Biochemist: Our target is the EIIA component of the ascorbate-specific phosphotransferase system. Where does the minibinder sit on it?

Target sequence: MSKYVHPIFEQHWQFTEQTLDWKTAIELVGKPLIDSKYIEQRYITSIIDNVNQIGAYFIIADGFALPHSRSENGVLSMETKFSLLKCKNPVTFPEGESVSLLIMLAAGDNDRHLEAITDLITWLEEENRLDNLVNIKTESEFEQLLFSE

Starting binder: MRLRDRIIDRLLGQGPRDGDVSPDVRERVRRMIDAGAKSSRIAAVLRENRDGFKTERAYRRHMNFLQ

A model of the two together, with the target as the first chain:
């Protein structure tokens, strides 16, 4: 097994057995980035406001959401930061789409969103990680996937 | 289908059927993504082809994903 979580997350990973509404899920996945002072609360608020206005524009695969907003909406870090939340119980967005894996992206420059997404996807495609993360049900399984090579 | 291809599909044509961009613009953006182009350049191409989106909402969804 891998000896460490992928460095991209810097320990910003969580597993929850709680049933969450989508606003609470976005707040929860954002909390490690707020606590580390990489984003302000208004970044979270801007994502929620965007979903209320145009729906969940960031659901990019079955079961997987990549919440993000513009860098000027409260991103404090120049480096791109990620936070991961795995939900045992799927979270349903307003148009009926459900996810069990949320990864929040905070990029200090709007031009780096696609580069950051591409880097994350490379890691998720290795060893079928995305499908496994979406489908696991226990915290033990979750940690095994995060620490495996 | 690779996850990368699913993301490209989301960026280029995930709105209502009538709101998709033209095939030429779709292929250009795909080549730009494959070449590592910056999001601002891709956003500019989509902005220049805004009338290819059926609604303002569809346009905003694509721009919000990209930026």
């Amino acid at each position: 097994m891998s000896k460490y979580v992928h460095p991209i997350f810097e320990q910003h990973w969580q597993f929850t057995e709680q049933t969450l509404d989508w606003k609470t899920a976005i707040e929860l996945v954002g909390k490690p980035l707020i606590d580390s002072k990489y984003i302000e609360q208004r970044y979270i608020t801007s994502i929620i406001d965007n979903v209320n206005q145009i729906g969940a524009y960031f659901i990019i695969a079955d079961g997987f959401a990549l919440p993000h907003s513009r860098s000027e909406n409260g991103v404090l870090s120049m480096e791109t930061k990620f936070s991961l939340l795995k939900c045992k119980n799927p979270v349903t967005f307003p148009e009926g789409e459900s996810v069990s894996l949320l990864i929040m992206l905070a990029a200090g420059d709007n031009d780096r969103h696609l580069e950051a997404i591409t880097d994350l996807i490379t890691w998720l495609e290795e060893e079928n990680r995305l499908d496994n993360l979406v489908n696991i049900k226990t915290e033990s399984e979750f940690e095994q996937l995060l620490f495996s090579e | 289908m690779r996850l990368r291809d699913r993301i490209i599909d989301r960026l280029l044509g995930q709105g209502p059927r009538d709101g998709d961009v033209s095939p030429d613009v779709r292929e250009r953006v795909r080549r730009m993504i494959d070449a590592g182009a910056k999001s601002s350049r891709i956003a500019a191409v989509l902005r220049e082809n805004r009338d290819g989106f059926k609604t303002e909402r569809a346009y905003r969804r694509h721009m919000n994903f990209l930026q």

Structural biologist: It covers a hydrophobic stretch including target Ile54, Tyr57, Ile60 and Ile121, bordered by acidic residues, mainly using its first and fourth helices. All structures and binding changes here are computed predictions, not observations.

Biochemist: The first candidate has Leu3Ile, Arg10His and Asn64Gln. In helix 1, Leu3 touches target Ile121, Glu125 and Leu130, and Arg10 hydrogen-bonds to target Ile59's backbone. In helix 4, Asn64 meets target Ile54 and Tyr57. Is the target held more firmly?

Structural biologist: No, about as firmly, by prediction, so the start remains the working design. Ile3 shifts toward target Thr118 and Thr122, His10 meets Ile60, and Gln64 adds Asn50, perhaps offsetting lost backbone hydrogen bonds.

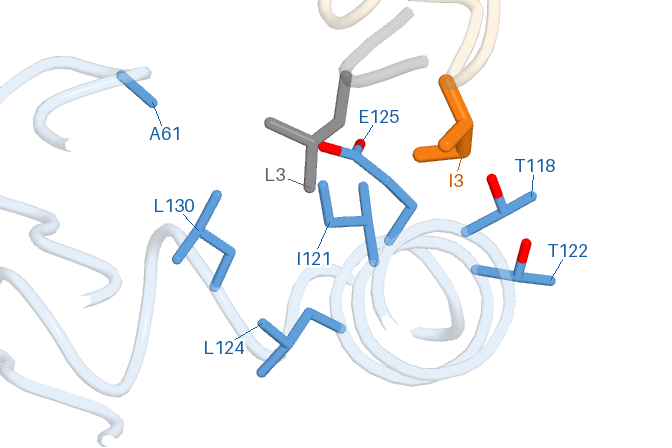
Leu3Ile near target Ile121, Glu125 and Leu130, with the old side chain gray, the new orange and target residues blue. Dashes in these pictures mark polar contacts in a single prediction; the text goes by what most predictions agree on, which may be fewer bonds.

Biochemist: His62, in helix 4, has no lasting target contact. Does binding drop with His62Leu?

Structural biologist: No, predicted binding rises greatly, and this becomes the working design. Leu62 has no steady partner either, but binder Arg10 gains salt bridges to target Asp62 and Glu97. The effect seems indirect, possibly through how the helices settle together.

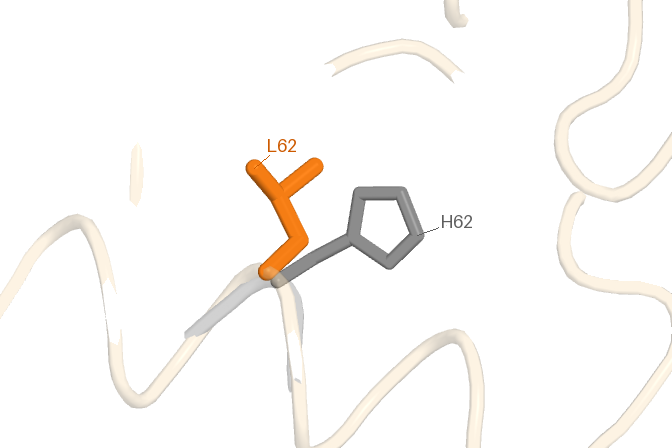
His62Leu, with no target residue close enough to draw.

Biochemist: Ser39, in helix 3, grazes target Asn110, His113 and Leu114. Is binding lower or higher after Ser39Ala?

Structural biologist: Essentially the same in the prediction, so serine stays. Alanine rests against target Leu114, probably too small a contact to matter.

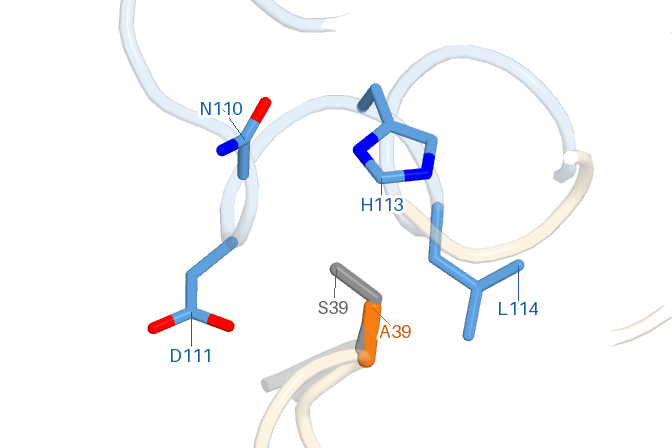
Ser39Ala beside target Asn110, Asp111, His113 and Leu114.

Biochemist: Asn64 lies against target Ile54 and Tyr57, and the terminal Gln67 hydrogen-bonds to target Arg70. What is the impact of Asn64Tyr with Gln67Glu?

Structural biologist: Positive, the modelling suggests, and both are kept. Tyr64 retains those neighbours, reaches target Asn50 and hydrogen-bonds to Gln53, while Glu67 only brushes Arg70. The ring's broader coverage is a plausible reason, though the changes are not separated.

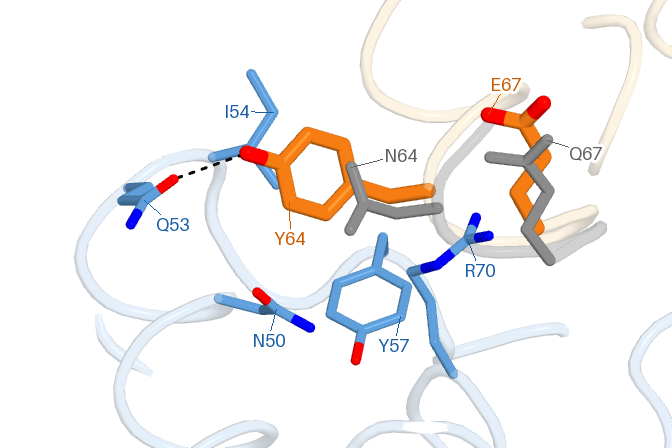
Asn64Tyr and Gln67Glu with target Asn50, Gln53, Ile54, Tyr57 and Arg70.

Biochemist: Next come Ile7Val, Ile42Val and Tyr64Asn. Ile7 in helix 1 touches target Ile60 and Ile121, Ile42 in helix 3 skims Leu114, and Tyr64 sits as just described. Is less affinity retained?

Structural biologist: Yes, predicted affinity falls, so none is adopted. Val7 keeps its partners and Val42 meets target Leu114, but Asn64 loses Asn50 and Gln53, which points toward the missing tyrosine.

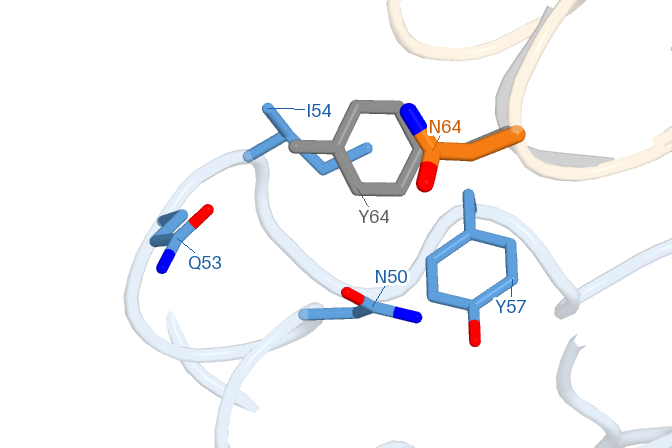
Tyr64Asn near target Asn50, Gln53, Ile54 and Tyr57.

Biochemist: Arg10 now lies along target Ile59 to Ala61 and pairs with Asp62 and Glu97. Tyr64 covers target Ile54, and Leu66 in helix 4 grazes Asn110 and His113. Do Arg10Asp, Tyr64His and Leu66Glu give a firmer hold?

Structural biologist: No, a far weaker one is predicted, and they are dropped. The binder cannot be placed reliably, so its contacts are unknown. Asp10 may be repelled by the target's acids, but any of the changes could contribute.

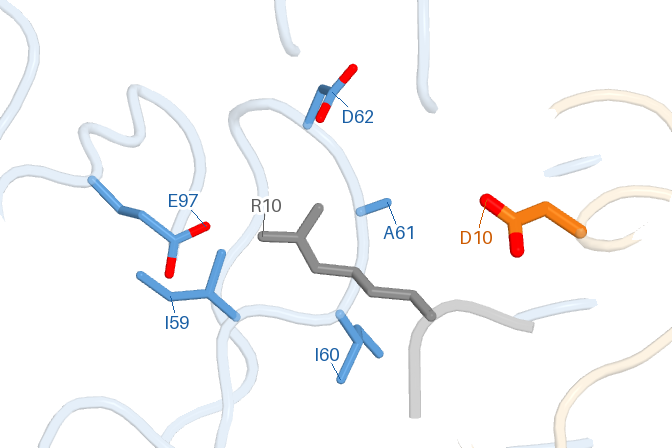
Arg10Asp laid onto the earlier design's pose, near target Ile59, Asp62 and Glu97.

Biochemist: Does binding go down with Arg10Val alone, facing that same target loop and its acids?

Structural biologist: Yes, predicted binding falls steeply, so arginine stays. Valine touches only target Ile60. It has neither the reach nor the charge for the salt bridges, and the hydrogen bond to Ile59 goes too, which likely explains the cost.

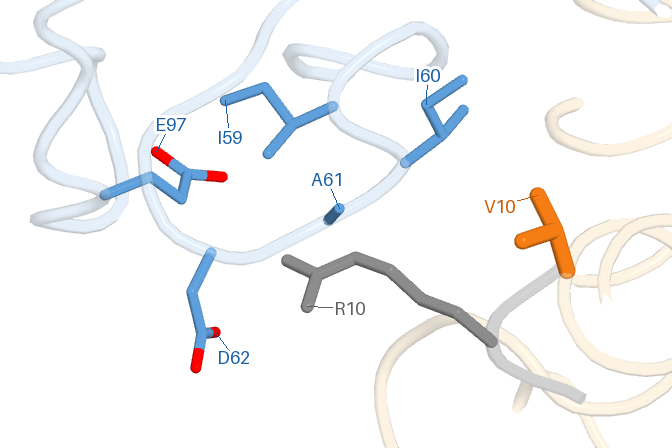
Arg10Val beside target Ile59, Ile60, Asp62 and Glu97.

Biochemist: Arg61, in helix 4, pairs with target Glu95 and hydrogen-bonds to the backbone of Ile54 and Ala56. Ile7 touches target Ile60 and Ile121. Is binding lower or higher with Ile7Val and Arg61Lys?

Structural biologist: Neither, as computed, and the working design stands. Val7 keeps both partners. Lys61 loses the backbone bonds but lies against target Ile54 and Gly55 and still pairs with Glu95, so positive charge may suffice.

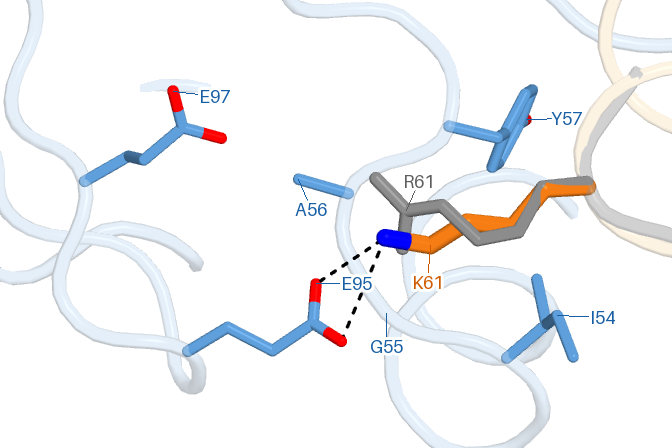
Arg61Lys near target Ile54, Gly55, Ala56 and Glu95.

Biochemist: How would you describe Ile7Val and Arg61Lys together with Asp34Leu, at a helix 2 position without a steady target partner?

Structural biologist: Most likely positive, by prediction, and all three are carried forward. Since the pair alone is neutral, Asp34Leu appears responsible. Leu34 also lacks a steady partner, and although binder Arg2 gains packing against target Glu125, the contacts hardly explain the gain. Leucine may stabilize the helix better than aspartate.

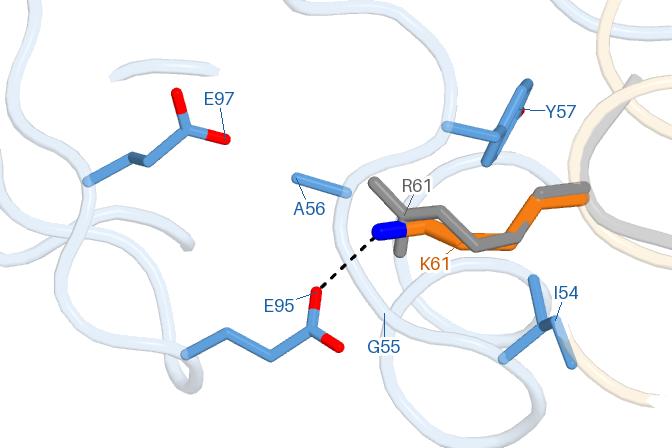
Arg61Lys in this candidate, with target Ile54, Gly55 and Glu95.

Biochemist: Arg10 still pairs with target Asp62 and Glu97, and Arg60 in helix 4 leans on Ile54. Does Arg10Met with Arg60Ile retain less affinity?

Structural biologist: Yes, less is predicted, and neither is kept. Binder Ile60 still meets target Ile54. Met10 touches target Ile60 and Ile121, but that packing apparently cannot replace arginine's polar bonds.

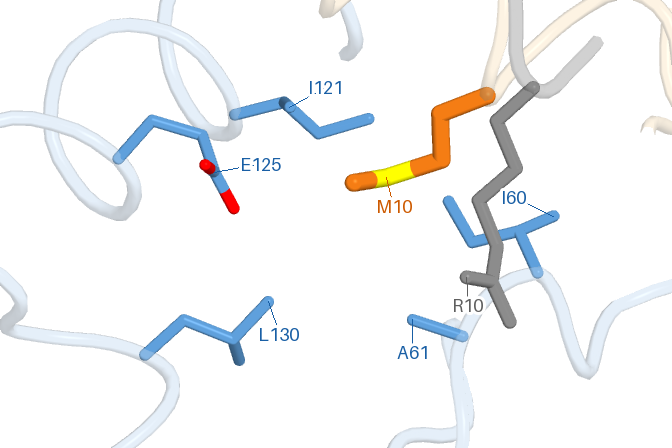
Arg10Met, with the old binder laid onto the new pose, near target Ile60, Ala61 and Ile121.

Biochemist: Arg4 in helix 1 brushes target Ile121, and Lys38, in a loop, rests on Asp111. Do Arg4Lys and Lys38Thr tighten the hold?

Structural biologist: No, the modelled hold is about equal, so both are left out. Lys4 only skims target Thr118 and Ile121, and Thr38 keeps Asp111, suggesting tolerant positions.

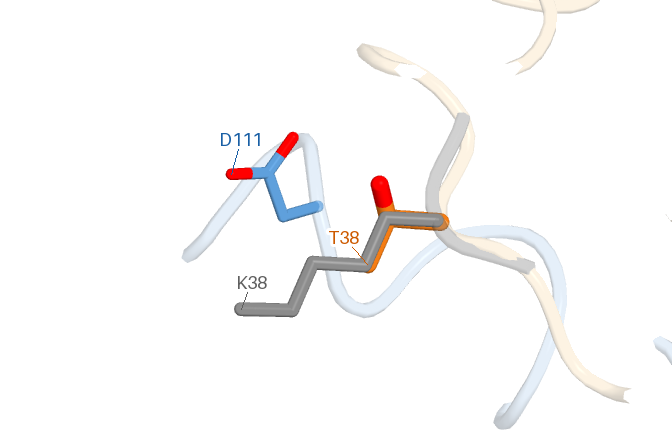
Lys38Thr beside target Asp111.

Biochemist: And with Lys38Thr alone, at that Asp111 contact, does binding decline?

Structural biologist: No, it is predicted to stay level, and lysine remains. Threonine makes the same contact. Lysine forms no salt bridge here, so its charge probably adds little.

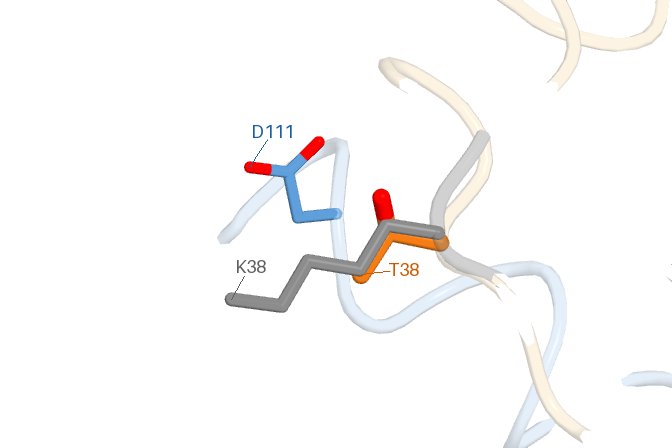
Lys38Thr as a single change, with target Asp111.

Biochemist: Ser40 in helix 3 hydrogen-bonds to target Asp111. In helix 4, Arg60 touches target Ile54, and Phe65 nestles among Tyr57, Ile60, His68 and Ile117. Is binding lower or higher after Ser40Arg, Arg60Ile and Phe65Thr?

Structural biologist: Lower, by prediction, so the candidate is set aside. Arg40 gains a salt bridge to target Asp111, and binder Ile60 keeps Ile54. Thr65 hydrogen-bonds to target Tyr57 and His68 but gives up the ring's hydrophobic packing, the likeliest cost among the three.

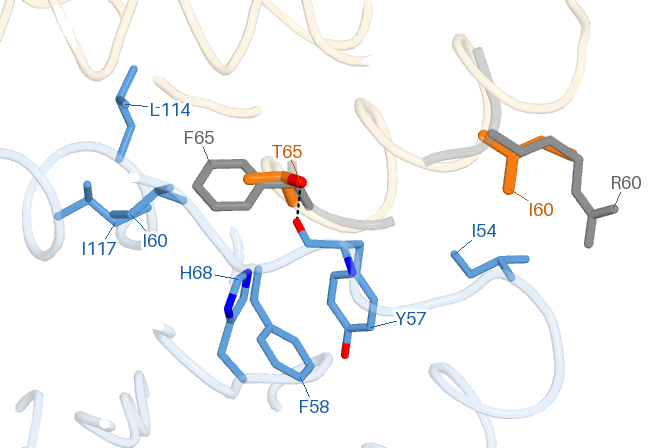
Phe65Thr and Arg60Ile among target Ile54, Tyr57, Ile60, His68 and Ile117.

Biochemist: Leu11 in helix 1 grazes target Ile60, while Tyr64 contacts Asn50, Gln53, Ile54 and Tyr57. What effect do Leu11Asp and Tyr64Glu have?

Structural biologist: A strongly negative one is expected, and neither is adopted. Glu64 bonds to target Asn50 and Arg70 but loses Gln53, and Asp11 puts a charge beside hydrophobic Ile60. Either that charge or the lost ring could be responsible.

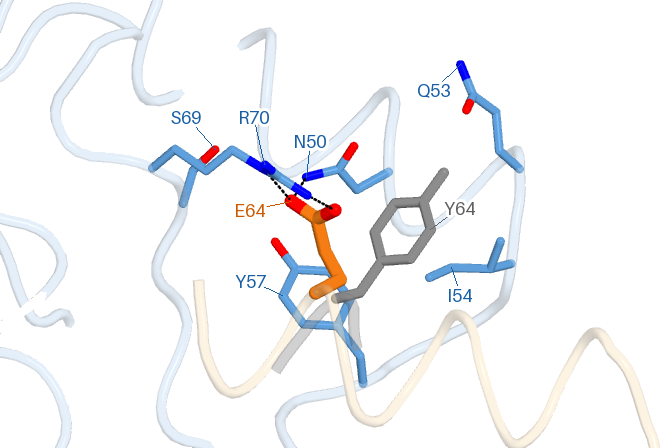
Tyr64Glu near target Asn50, Gln53, Tyr57 and Arg70.

Biochemist: Asp51, in helix 3, makes no consistent target contact. Does Asp51Ser leave less affinity?

Structural biologist: No, computed affinity is about the same, and aspartate stays. Serine finds no partner either, presumably why little changes.

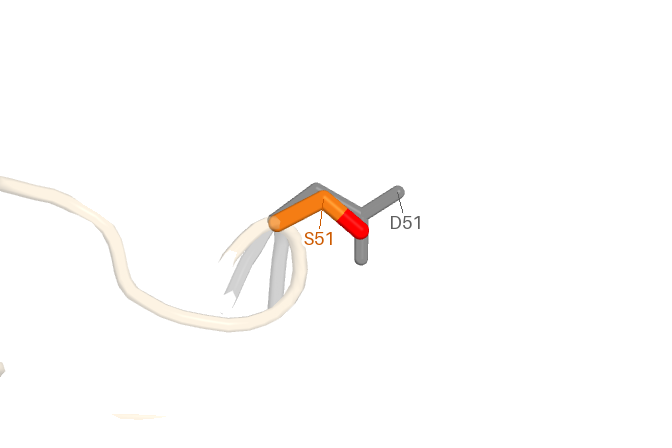
Asp51Ser, with no target residue near enough to show.

Biochemist: Arg4 lightly touches target Ile121, as Glu67 does Arg70, Asn110 and His113. Is the target bound more firmly with Arg4Tyr and Glu67Asp?

Structural biologist: No, less firmly in the prediction, so both are discarded. Tyr4 lies against target Thr118 and Ile121, and Asp67 forms a salt bridge with Arg70. These apparent gains leave the decline unexplained.

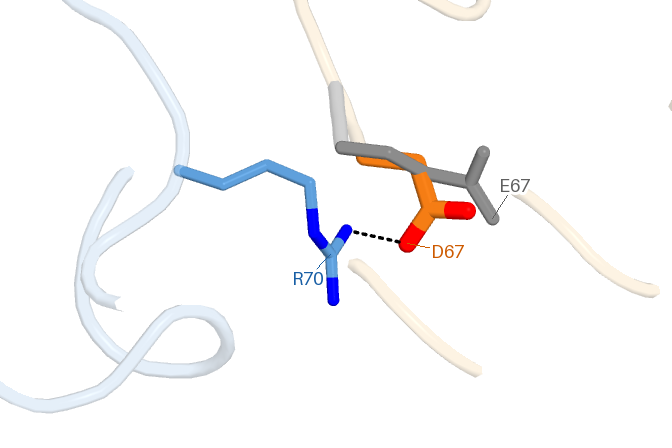
Glu67Asp beside target Arg70.

Biochemist: Does binding fall with Arg4Val, at that same glancing contact?

Structural biologist: No, modelled binding holds level, and arginine remains. Valine also just skims target Ile121, so neither side chain seems to contribute much.

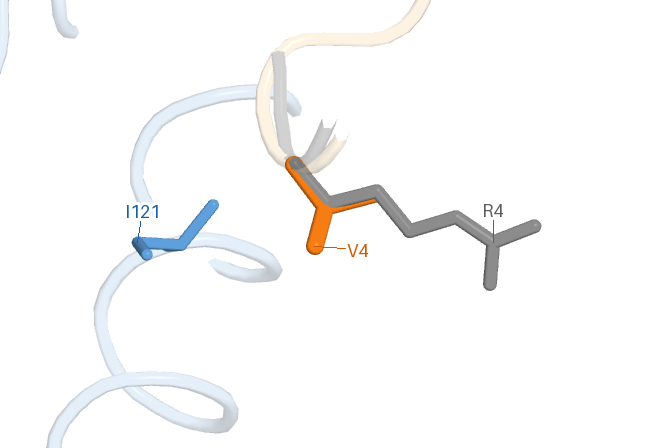
Arg4Val near target Ile121.

Biochemist: Leu66 now rests against target Leu114. Is binding lower or higher after Leu66Ile?

Structural biologist: Essentially unchanged, as predicted, so leucine stays. Isoleucine meets the same target residue, and its similar size and hydrophobicity probably let it do the same job.

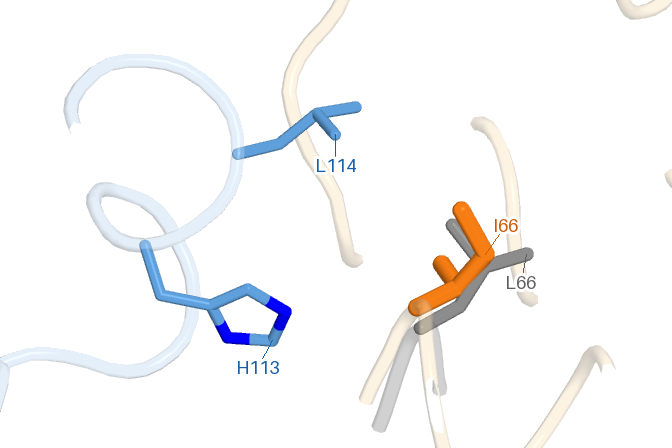
Leu66Ile with target His113 and Leu114.

Biochemist: Leu3 sits among target Ile121, Leu124, Glu125 and Leu130. Arg57, in helix 4, pairs with target Glu95 and hydrogen-bonds to Ile54's backbone. How would you judge Leu3Met with Arg57Phe?

Structural biologist: Strongly negative for predicted binding, so neither is kept. Met3 preserves leucine's contacts, whereas Phe57 touches target Ile54 and Glu95 without either polar bond. That suggests Arg57Phe costs more, though binder Arg6 also loses its salt bridge to target Asp131, and methionine may share the blame.

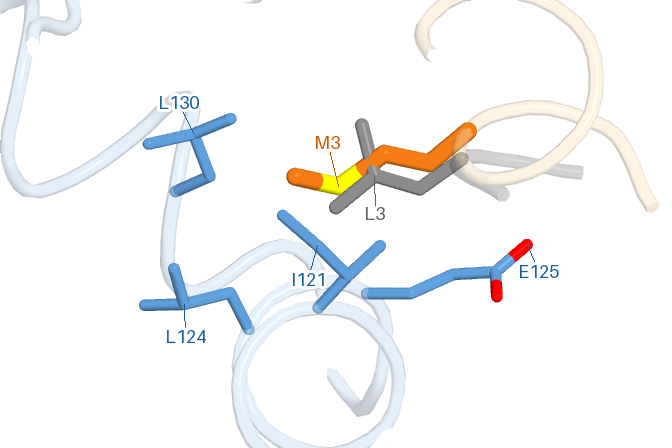
Leu3Met among target Ile121, Leu124, Glu125 and Leu130.

Biochemist: Which design comes out best overall?

Structural biologist: The one carrying Ile7Val, Asp34Leu, Arg61Lys, His62Leu, Asn64Tyr and Gln67Glu. It is predicted to bind far better than the start, with a confidently modelled interface.

Final binder: MRLRDRVIDRLLGQGPRDGDVSPDVRERVRRMILAGAKSSRIAAVLRENRDGFKTERAYRKLMYFLE

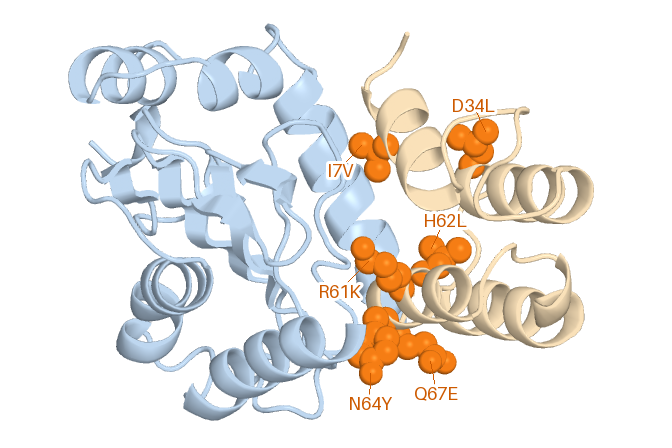
The whole final complex, with the target pale blue, the binder pale orange and side chains that differ from the start as orange spheres.

Biochemist: So what does this target want from a binder?

Structural biologist: The predictions favor hydrophobic packing bordered by positive charges. On helix 1, aliphatic side chains at positions 3 and 7 cover the target around Ile121, while Arg10 reaches target Asp62 and Glu97. On helix 4, they favor Arg57 and either lysine or arginine at 61 facing target Glu95, Tyr64 over target Ile54 and Tyr57, and Phe65 against target Ile60 and Ile117. Leucines at binder positions 34 and 62 seem to help indirectly.

They disfavor replacing Arg10 once its salt bridges are in place. Combined changes also caution against removing the rings at 64 and 65, losing the charge at 57, or putting an acid at 11. A new salt bridge alone does not guarantee better predicted binding.